Scientist: The surface this nanobody covers is mostly loops and a short helix, with several glutamates beside a few hydrophobic residues. It belongs to a Turicibacter protein containing a tyrosine-specific protein phosphatase domain.

The target sequence is: MEIKIMSQQEAQNWSYDQWMGVALLISILGTHSKIPTFYKNPRIIEKISLTFDDIQTVQENHTLLSEEHCLQIRDFVLEHAEEVECIVIHCYTGVSRAAAIAFAICHLLNLDDTWIWVSERYYPNKYCVHKLNRVLNLGLTEQDIQSRYQYKEKKHQLS

The starting nanobody is: QVQLQESGGGLVQAGGSLRLSCAASGSIVSNNLTTWYRQAPGKQREWVATMRKSGKIHYASSVEGRFTLSRDNAKNTVYLQMNSLKPEDTAVYYCNLRLNLQGYWGQGTQVTVSS

Folding the sequences together gives this model.
């Protein structure tokens, strides 16, 4: 099972790929974003779209990740994960929101999440990580989460 | 634990037909995800068709209308009926079965379509 984080452009390009295996697509859009066009590739057997913004607190005209979003992601993943070789999660940049969702999916599927935290490409949205951990009962302690962000902050300063 | 064996490949003239079989050993349930791939020499592996656990079938656009995926649960076998074969269908065909988030591969069967 592969979990992949993409920017919106990368996911659009990937949707035209005919050589990759059977996949799921999780599309994360912002409240005021234009809806992207994806090629309707038959190997992308299921898709879900969710709308929430890359924010940490309640903001006017913006949407935080909700409990309903968390449950929709869980139900979608648990229903379909055994049917695919790959799960692709994208947001606009592929840095923050998609990385937080990928973190949660790794724990839902008992997969290692280290690759998200050691990479310089990703910085999971903190609000989303805490909410997903709580709502989905992923089993991470506050120290487990803090240690991951402490590693990220330290690595970012050194690079 | 799970072993897959493809069969039914061979040489056929353009416009002809072949039926590939993917026989599974071990505890194979009728609702497992089964996928066919193909790979021509020097090319990337190409997805061909998938039968989902529900029995819903998805086909690559290049084969839709010509290929039919079916299952015989009593024999633990999935079939790929290939009609109206073209030279571009020439490849080694592999079946893949997914169980418990793991993929199992057969050794493949050669299909050669002469013009």
């Amino acid at each position: 099972m592969e979990i992949k984080i993409m920017s919106q452009q990368e996911a659009q390009n990937w949707s035209y790929d005919q050589w990759m295996g059977v996949a799921l697509l999780i599309s994360i859009l912002g409240t005021h974003s234009k809806i992207p066009t994806f090629y309707k590739n038959p190997r992308i057997i299921e898709k879900i779209s969710l709308t929430f913004d890359d924010i940490q607190t309640v903001q006017e005209n913006h949407t935080l990740l909700s409990e309903e979003h968390c449950l929709q992601i869980r139900d979608f993943v648990l229903e379909h994960a055994e049917e695919v070789e790959c799960i692709v999660i994208h947001c606009y940049t592929g840095v923050s929101r998609a990385a937080a969702i990928a973190f949660a999916i790794c724990h839902l599927l008992n997969l290692d999440d280290t690759w998200i935290w050691v990479s310089e490409r990703y910085y999971p949205n903190k609000y989303c990580v805490h909410k997903l951990n709580r709502v989905l009962n992923l089993g991470l302690t506050e120290q487990d989460i803090q240690s991951r962000y402490q590693y990220k902050e330290k690595k970012h300063q050194l690079s | 634990q799970v072993q897959l064996q493809e069969s039914g490949g061979g040489l056929v003239q353009a416009g002809g037909s072949l039926r590939l079989s993917c026989a599974a050993s071990g505890s194979i349930v009728s609702n497992n995800l089964t996928t066919w791939y193909r790979q021509a020499p020097g090319k990337q592996r190409e997805w061909v068709a998938t039968m989902r656990k529900s029995g819903k079938i998805h086909y690559a656009s290049s084969v839709e209308g010509r290929f039919t995926l079916s299952r015989d649960n009593a024999k633990n076998t999935v079939y790929l009926q290939m009609n109206s074969l073209k030279p571009e269908d020439t490849a080694v065909y592999y079946c893949n079965l997914r169980l418990n988030l793991q993929g199992y591969w057969g050794q493949g069967t050669q299909v050669t379509v002469s013009s």

Colleague: Numbering runs sequentially along each chain, without an antibody scheme. All structures and outcomes here come from computation, with no experiment behind them. Each design is compared with the baseline, the best so far.

Scientist: What does Leu33 to Arg, in the nanobody's CDR1, do?

Colleague: It gives a large predicted gain and becomes the baseline. Leucine simply rests against target Glu83; arginine also hydrogen-bonds to that residue's backbone and forms a salt bridge with target Glu85. Framework contacts shift too. Removing a bulky hydrophobic group from among acids may matter as much as the new bonds.

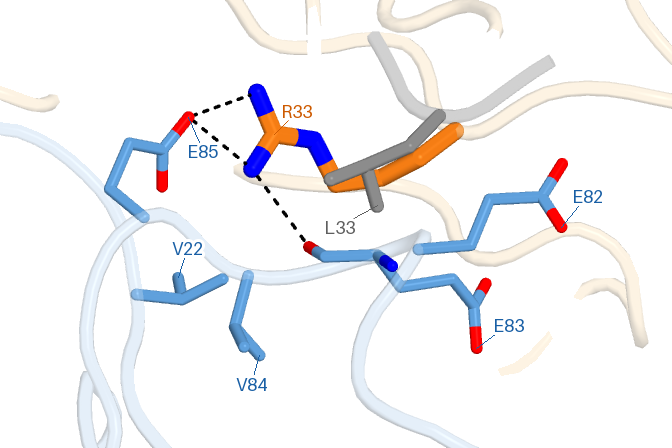
Leu33 to Arg near target Glu83 and Glu85, with the old side chain gray, the new one orange and target residues blue. Only one of the repeated predictions is pictured each time, with dashes for its possible hydrogen bonds; some don't hold up in repeat predictions, and the text doesn't count them.

Scientist: And Arg33 to Tyr?

Colleague: That is predicted to be very damaging. Arginine's bonds to target Glu83 and Glu85 give way to a complex that cannot be modelled reliably. Perhaps the rigid ring fits poorly.

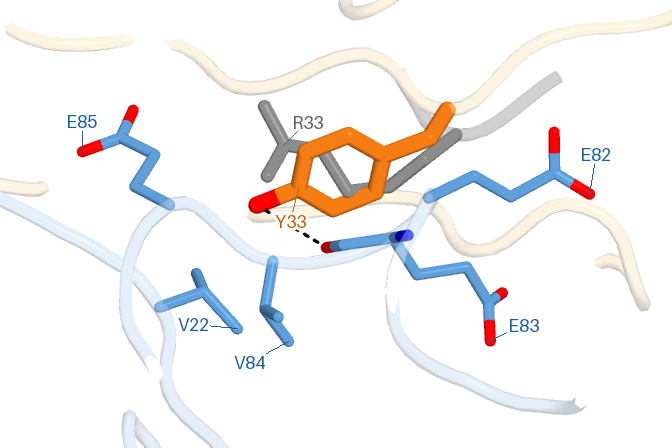
Arg33 to Tyr near target Val22, Glu83 and Glu85.

Scientist: What about Thr34 to Met in CDR1, with Lys53 to Arg and Ile57 to Thr in CDR2?

Colleague: Together they are predicted to be helpful, and all join the baseline. Positions 34 and 57 make no lasting target contact before or after. Arg53 keeps a backbone hydrogen bond to target Glu83 but lacks lysine's salt bridge to Glu82, while the nanobody's Asn100 and Leu101 gain backbone hydrogen bonds to that glutamate. No single replacement can take the credit.

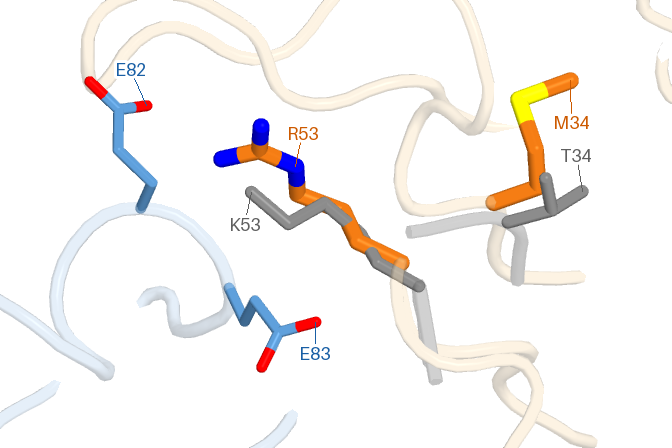
Lys53 to Arg and Thr34 to Met, with target Glu82 and Glu83.

Scientist: Suppose we combine Arg33 to Pro, Arg52 to Gly and Arg98 to Gln?

Colleague: The predicted loss is large, with no dependable docking. In the baseline, Arg52 in CDR2 forms salt bridges with target Glu46 and Glu83, and Arg98 in CDR3 pairs with Glu85 and hydrogen-bonds to Val84's backbone. Stripping so much positive charge from an acidic site is a plausible cause.

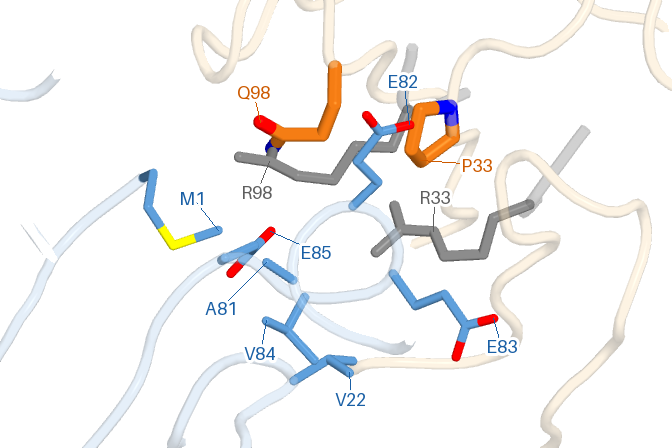
Arg98 to Gln and Arg33 to Pro near target Glu83, Val84 and Glu85.

Scientist: How about Tyr59 to Trp, Arg98 to His and Leu99 to Phe?

Colleague: They are predicted to be very harmful, leaving the binding mode uncertain. Tyr59 only grazes target Pro42, and Leu99 only grazes Glu82. Short, mostly neutral histidine probably cannot reproduce arginine's pairing with target Glu85, though the larger rings could also interfere.

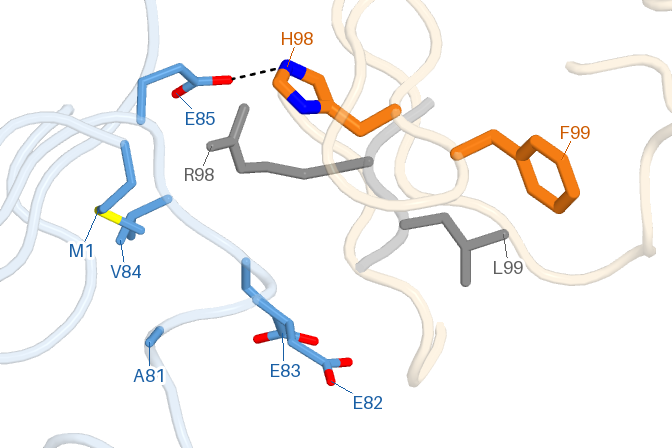
Arg98 to His and Leu99 to Phe near target Glu82, Val84 and Glu85.

Scientist: And Arg98 to Asp, Leu99 to Thr and Asn100 to Arg, all in CDR3?

Colleague: A large predicted loss, with no trustworthy placement. Aspartate puts negative charge where arginine paired with target Glu85, which may outweigh adding an arginine nearby. Asn100's backbone bond to target Glu82 could be disturbed too.

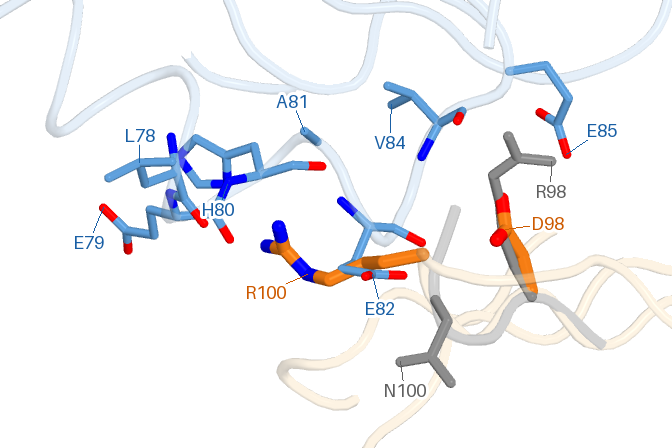
Arg98 to Asp and Asn100 to Arg, laid onto the baseline pose near target Glu82 and Glu85.

Scientist: What happens with Asn96 to Asp, at the base of CDR3?

Colleague: It is predicted to be very damaging. Asparagine just brushes target Glu85, whereas aspartate brings a like charge close to it. Repulsion probably unsettles the loop: the nanobody's Asn100 loses its bond to target Glu82, and Leu101 its contact with Ala81.

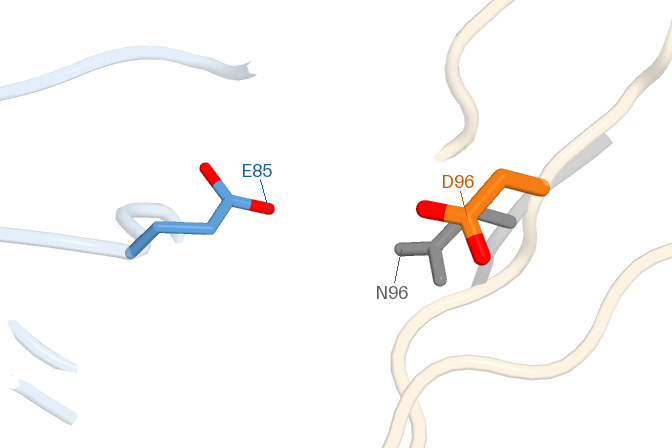
Asn96 to Asp beside target Glu85.

Scientist: Take Arg33 to Tyr, Arg52 to His and Arg98 to Phe together.

Colleague: The result is a large predicted loss and no credible arrangement. These rings are poor partners for target Glu46, Glu83 and Glu85, which the arginines engaged. Tyr33 alone already fares badly, so this says little about the other replacements.

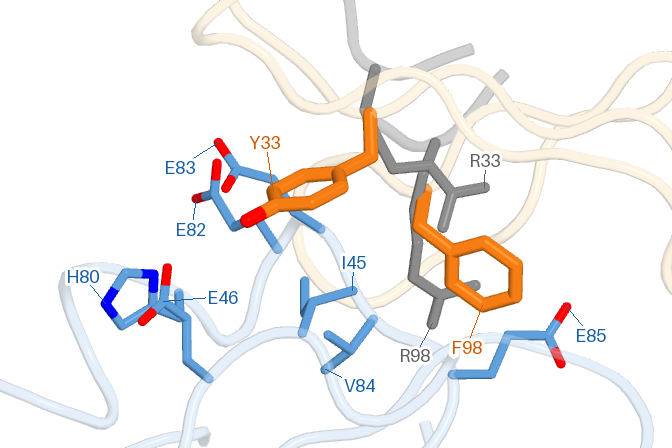
Arg98 to Phe and Arg33 to Tyr, with target Glu46, Glu83 and Glu85.

Scientist: What about Ile28 to Thr, in CDR1?

Colleague: It is predicted to be advantageous and enters the baseline. Neither side chain holds a contact with the target, although the nanobody's Arg53 gains a hydrogen bond to the backbone of target Glu79. The effect may be indirect; the contacts don't show how it arises.

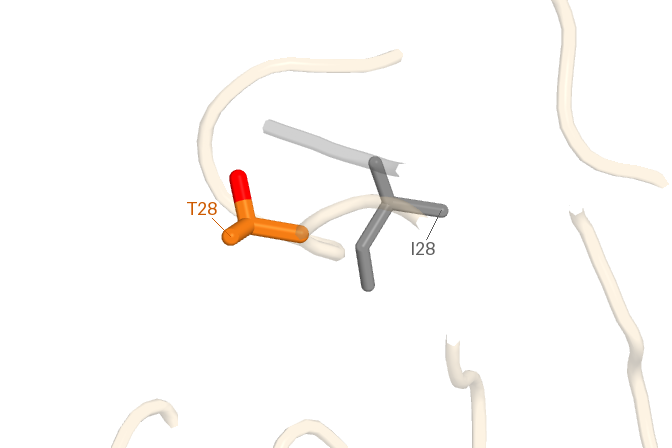
Ile28 to Thr, with the old binder laid onto the new pose and no target residue close enough to draw.

Scientist: And Leu101 to Ile, in CDR3?

Colleague: That is predicted to be very harmful. Leucine nestles against target Met1, Ala81 and Glu82, with a backbone hydrogen bond to Glu82. Isoleucine keeps none of this. It is similarly hydrophobic but branches nearer the backbone, so shape seems decisive.

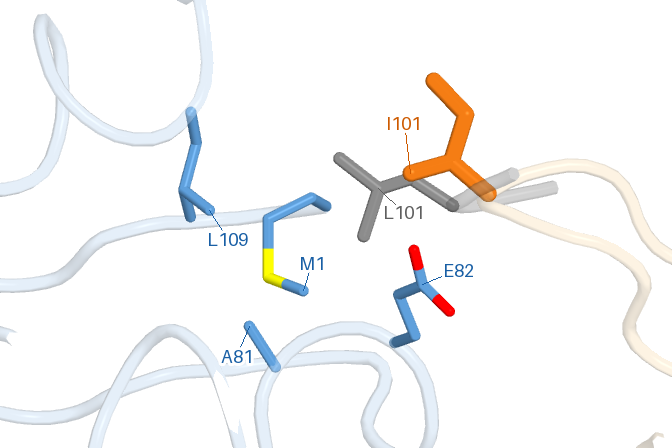
Leu101 to Ile near target Met1, Ala81, Glu82 and Leu109.

Scientist: What if we return Arg33 to Leu?

Colleague: The predicted loss is large. Leucine touches target Val22, Glu83 and Val84 but makes none of arginine's polar bonds. The nanobody's Tyr37 and Arg45 leave target Met20, and Arg52 loses its bond to Ile45's backbone, suggesting that leucine shifts the wider fit.

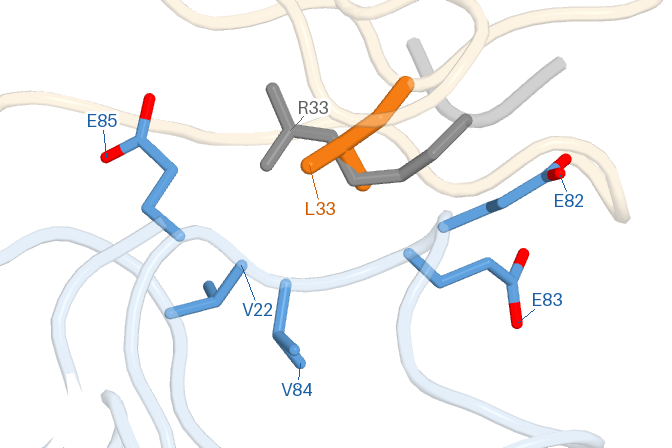
Arg33 to Leu near target Val22, Glu83, Val84 and Glu85.

Scientist: How do Tyr59 to Arg, Asn96 to Leu and Leu101 to Phe fare?

Colleague: They are predicted to be very damaging, and the docking becomes unreliable. Positions 59 and 96 had only marginal contacts. Phenylalanine may not fit leucine's spot by target Met1 and Ala81, but the effects cannot be separated.

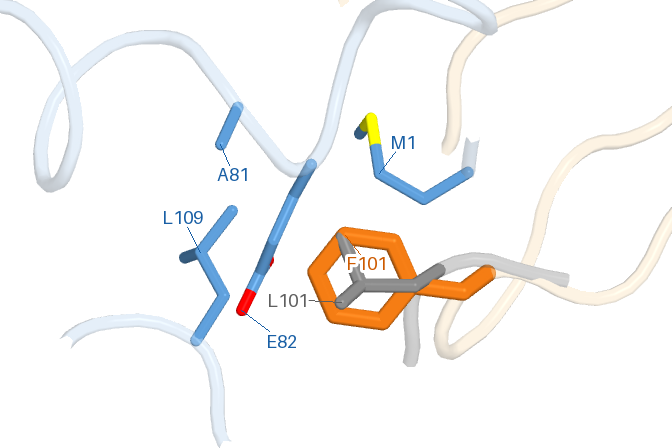
Leu101 to Phe near target Met1, Ala81, Glu82 and Leu109.

Scientist: And Arg53 to Tyr?

Colleague: A large predicted loss, with no convincing model of the complex. By now Arg53 forms a salt bridge with target Glu83 and reaches Glu79's backbone. A neutral ring probably suits this acidic helix less than flexible, positive arginine or lysine.

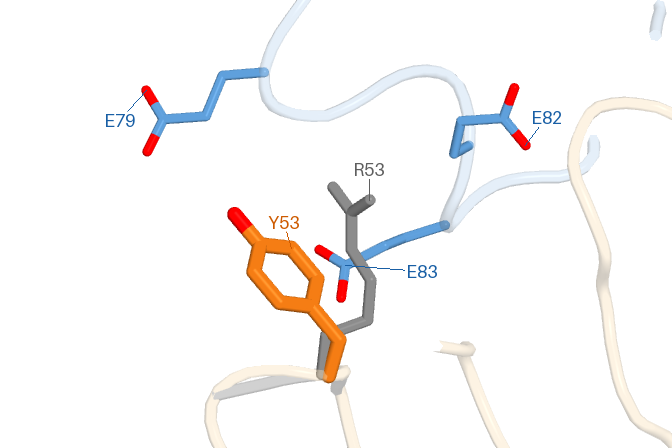
Arg53 to Tyr, laid onto the baseline pose near target Glu79, Glu82 and Glu83.

Scientist: What does Leu99 to Asp do alone?

Colleague: It is predicted to be very harmful, leaving the nanobody's position unresolved. Leucine hardly meets target Glu82, so little direct contact is at stake. Aspartate may repel that glutamate or distort CDR3.

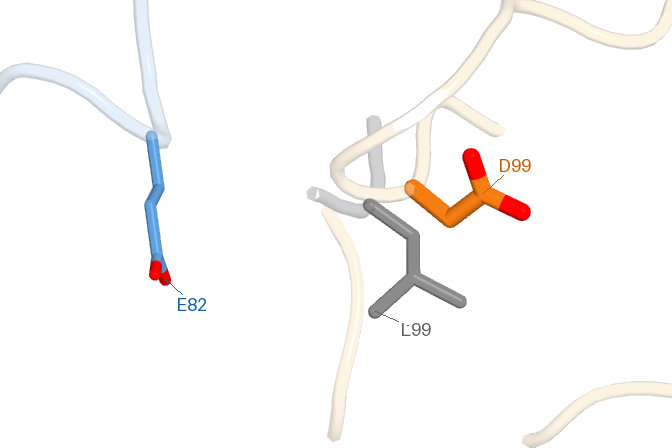
Leu99 to Asp near target Glu82.

Scientist: Consider Arg33 to Leu, Arg98 to Met and Gln102 to Lys.

Colleague: They bring a large predicted loss. Leu33 and Met98 still touch the target, but the salt bridges to Glu85 and hydrogen bonds to its neighbors' backbones disappear. Lys102, like glutamine, makes no lasting contact. Leu33 could account for the loss by itself.

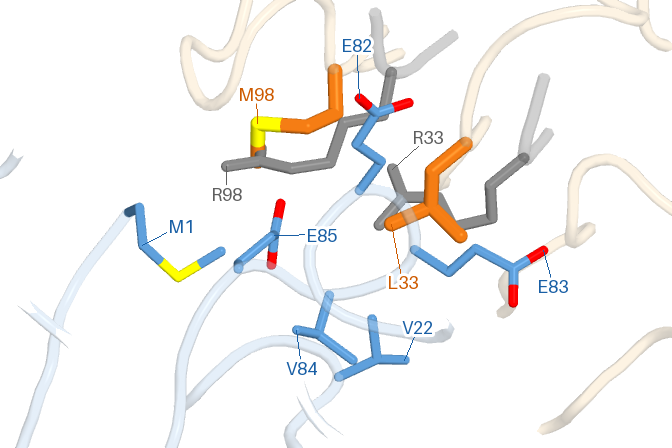
Arg33 to Leu and Arg98 to Met near target Glu83, Val84 and Glu85.

Scientist: And Arg33 to Ala?

Colleague: It is predicted to be tolerated, scarcely differing from the baseline, which keeps arginine. Alanine still touches target Glu83 but gives up the hydrogen bond and the salt bridge to Glu85. Those bonds therefore seem dispensable, and the trouble with leucine and tyrosine may be their uncharged bulk.

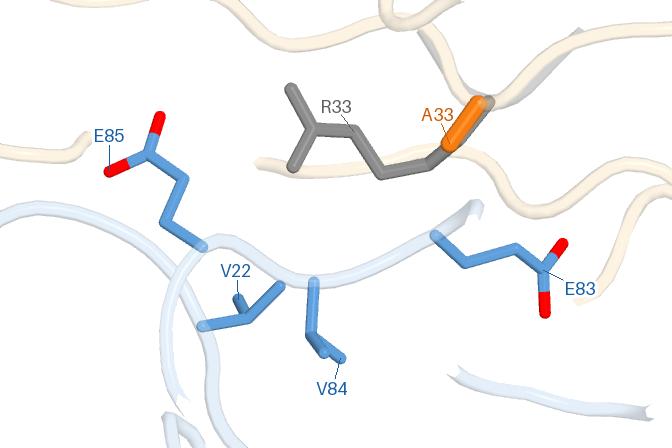
Arg33 to Ala near target Val22, Glu83, Val84 and Glu85.

Scientist: Which design is best overall?

Colleague: The one carrying Thr28, Arg33, Met34, Arg53 and Thr57, a large predicted gain over the start with a confidently modelled interface.

Its sequence is: QVQLQESGGGLVQAGGSLRLSCAASGSTVSNNRMTWYRQAPGKQREWVATMRRSGKTHYASSVEGRFTLSRDNAKNTVYLQMNSLKPEDTAVYYCNLRLNLQGYWGQGTQVTVSS

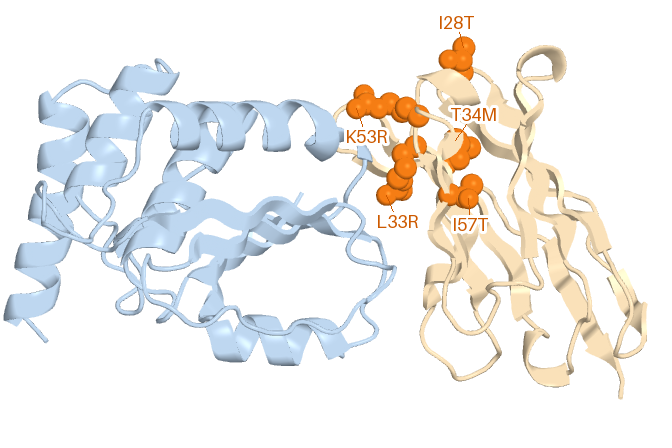
The final complex, target pale blue and binder pale orange, with side chains that differ from the start as orange spheres.

Scientist: So what does this target want from a binder?

Colleague: The predictions favor positive side chains facing its glutamates: nanobody Arg52 at target Glu46 and Glu83, Arg53 at Glu83, and Arg98 at Glu85, although Arg52 and Arg98 are only replaced in combinations. Position 33 suits arginine or small alanine, and position 101 suits leucine against target Met1 and Ala81. Framework Tyr37, Arg45 and Trp47, never varied, cover the target's Met20 to Val22 stretch. The predictions disfavor acids at nanobody positions 96 and 99, leucine or tyrosine at 33, tyrosine at 53, and isoleucine at 101.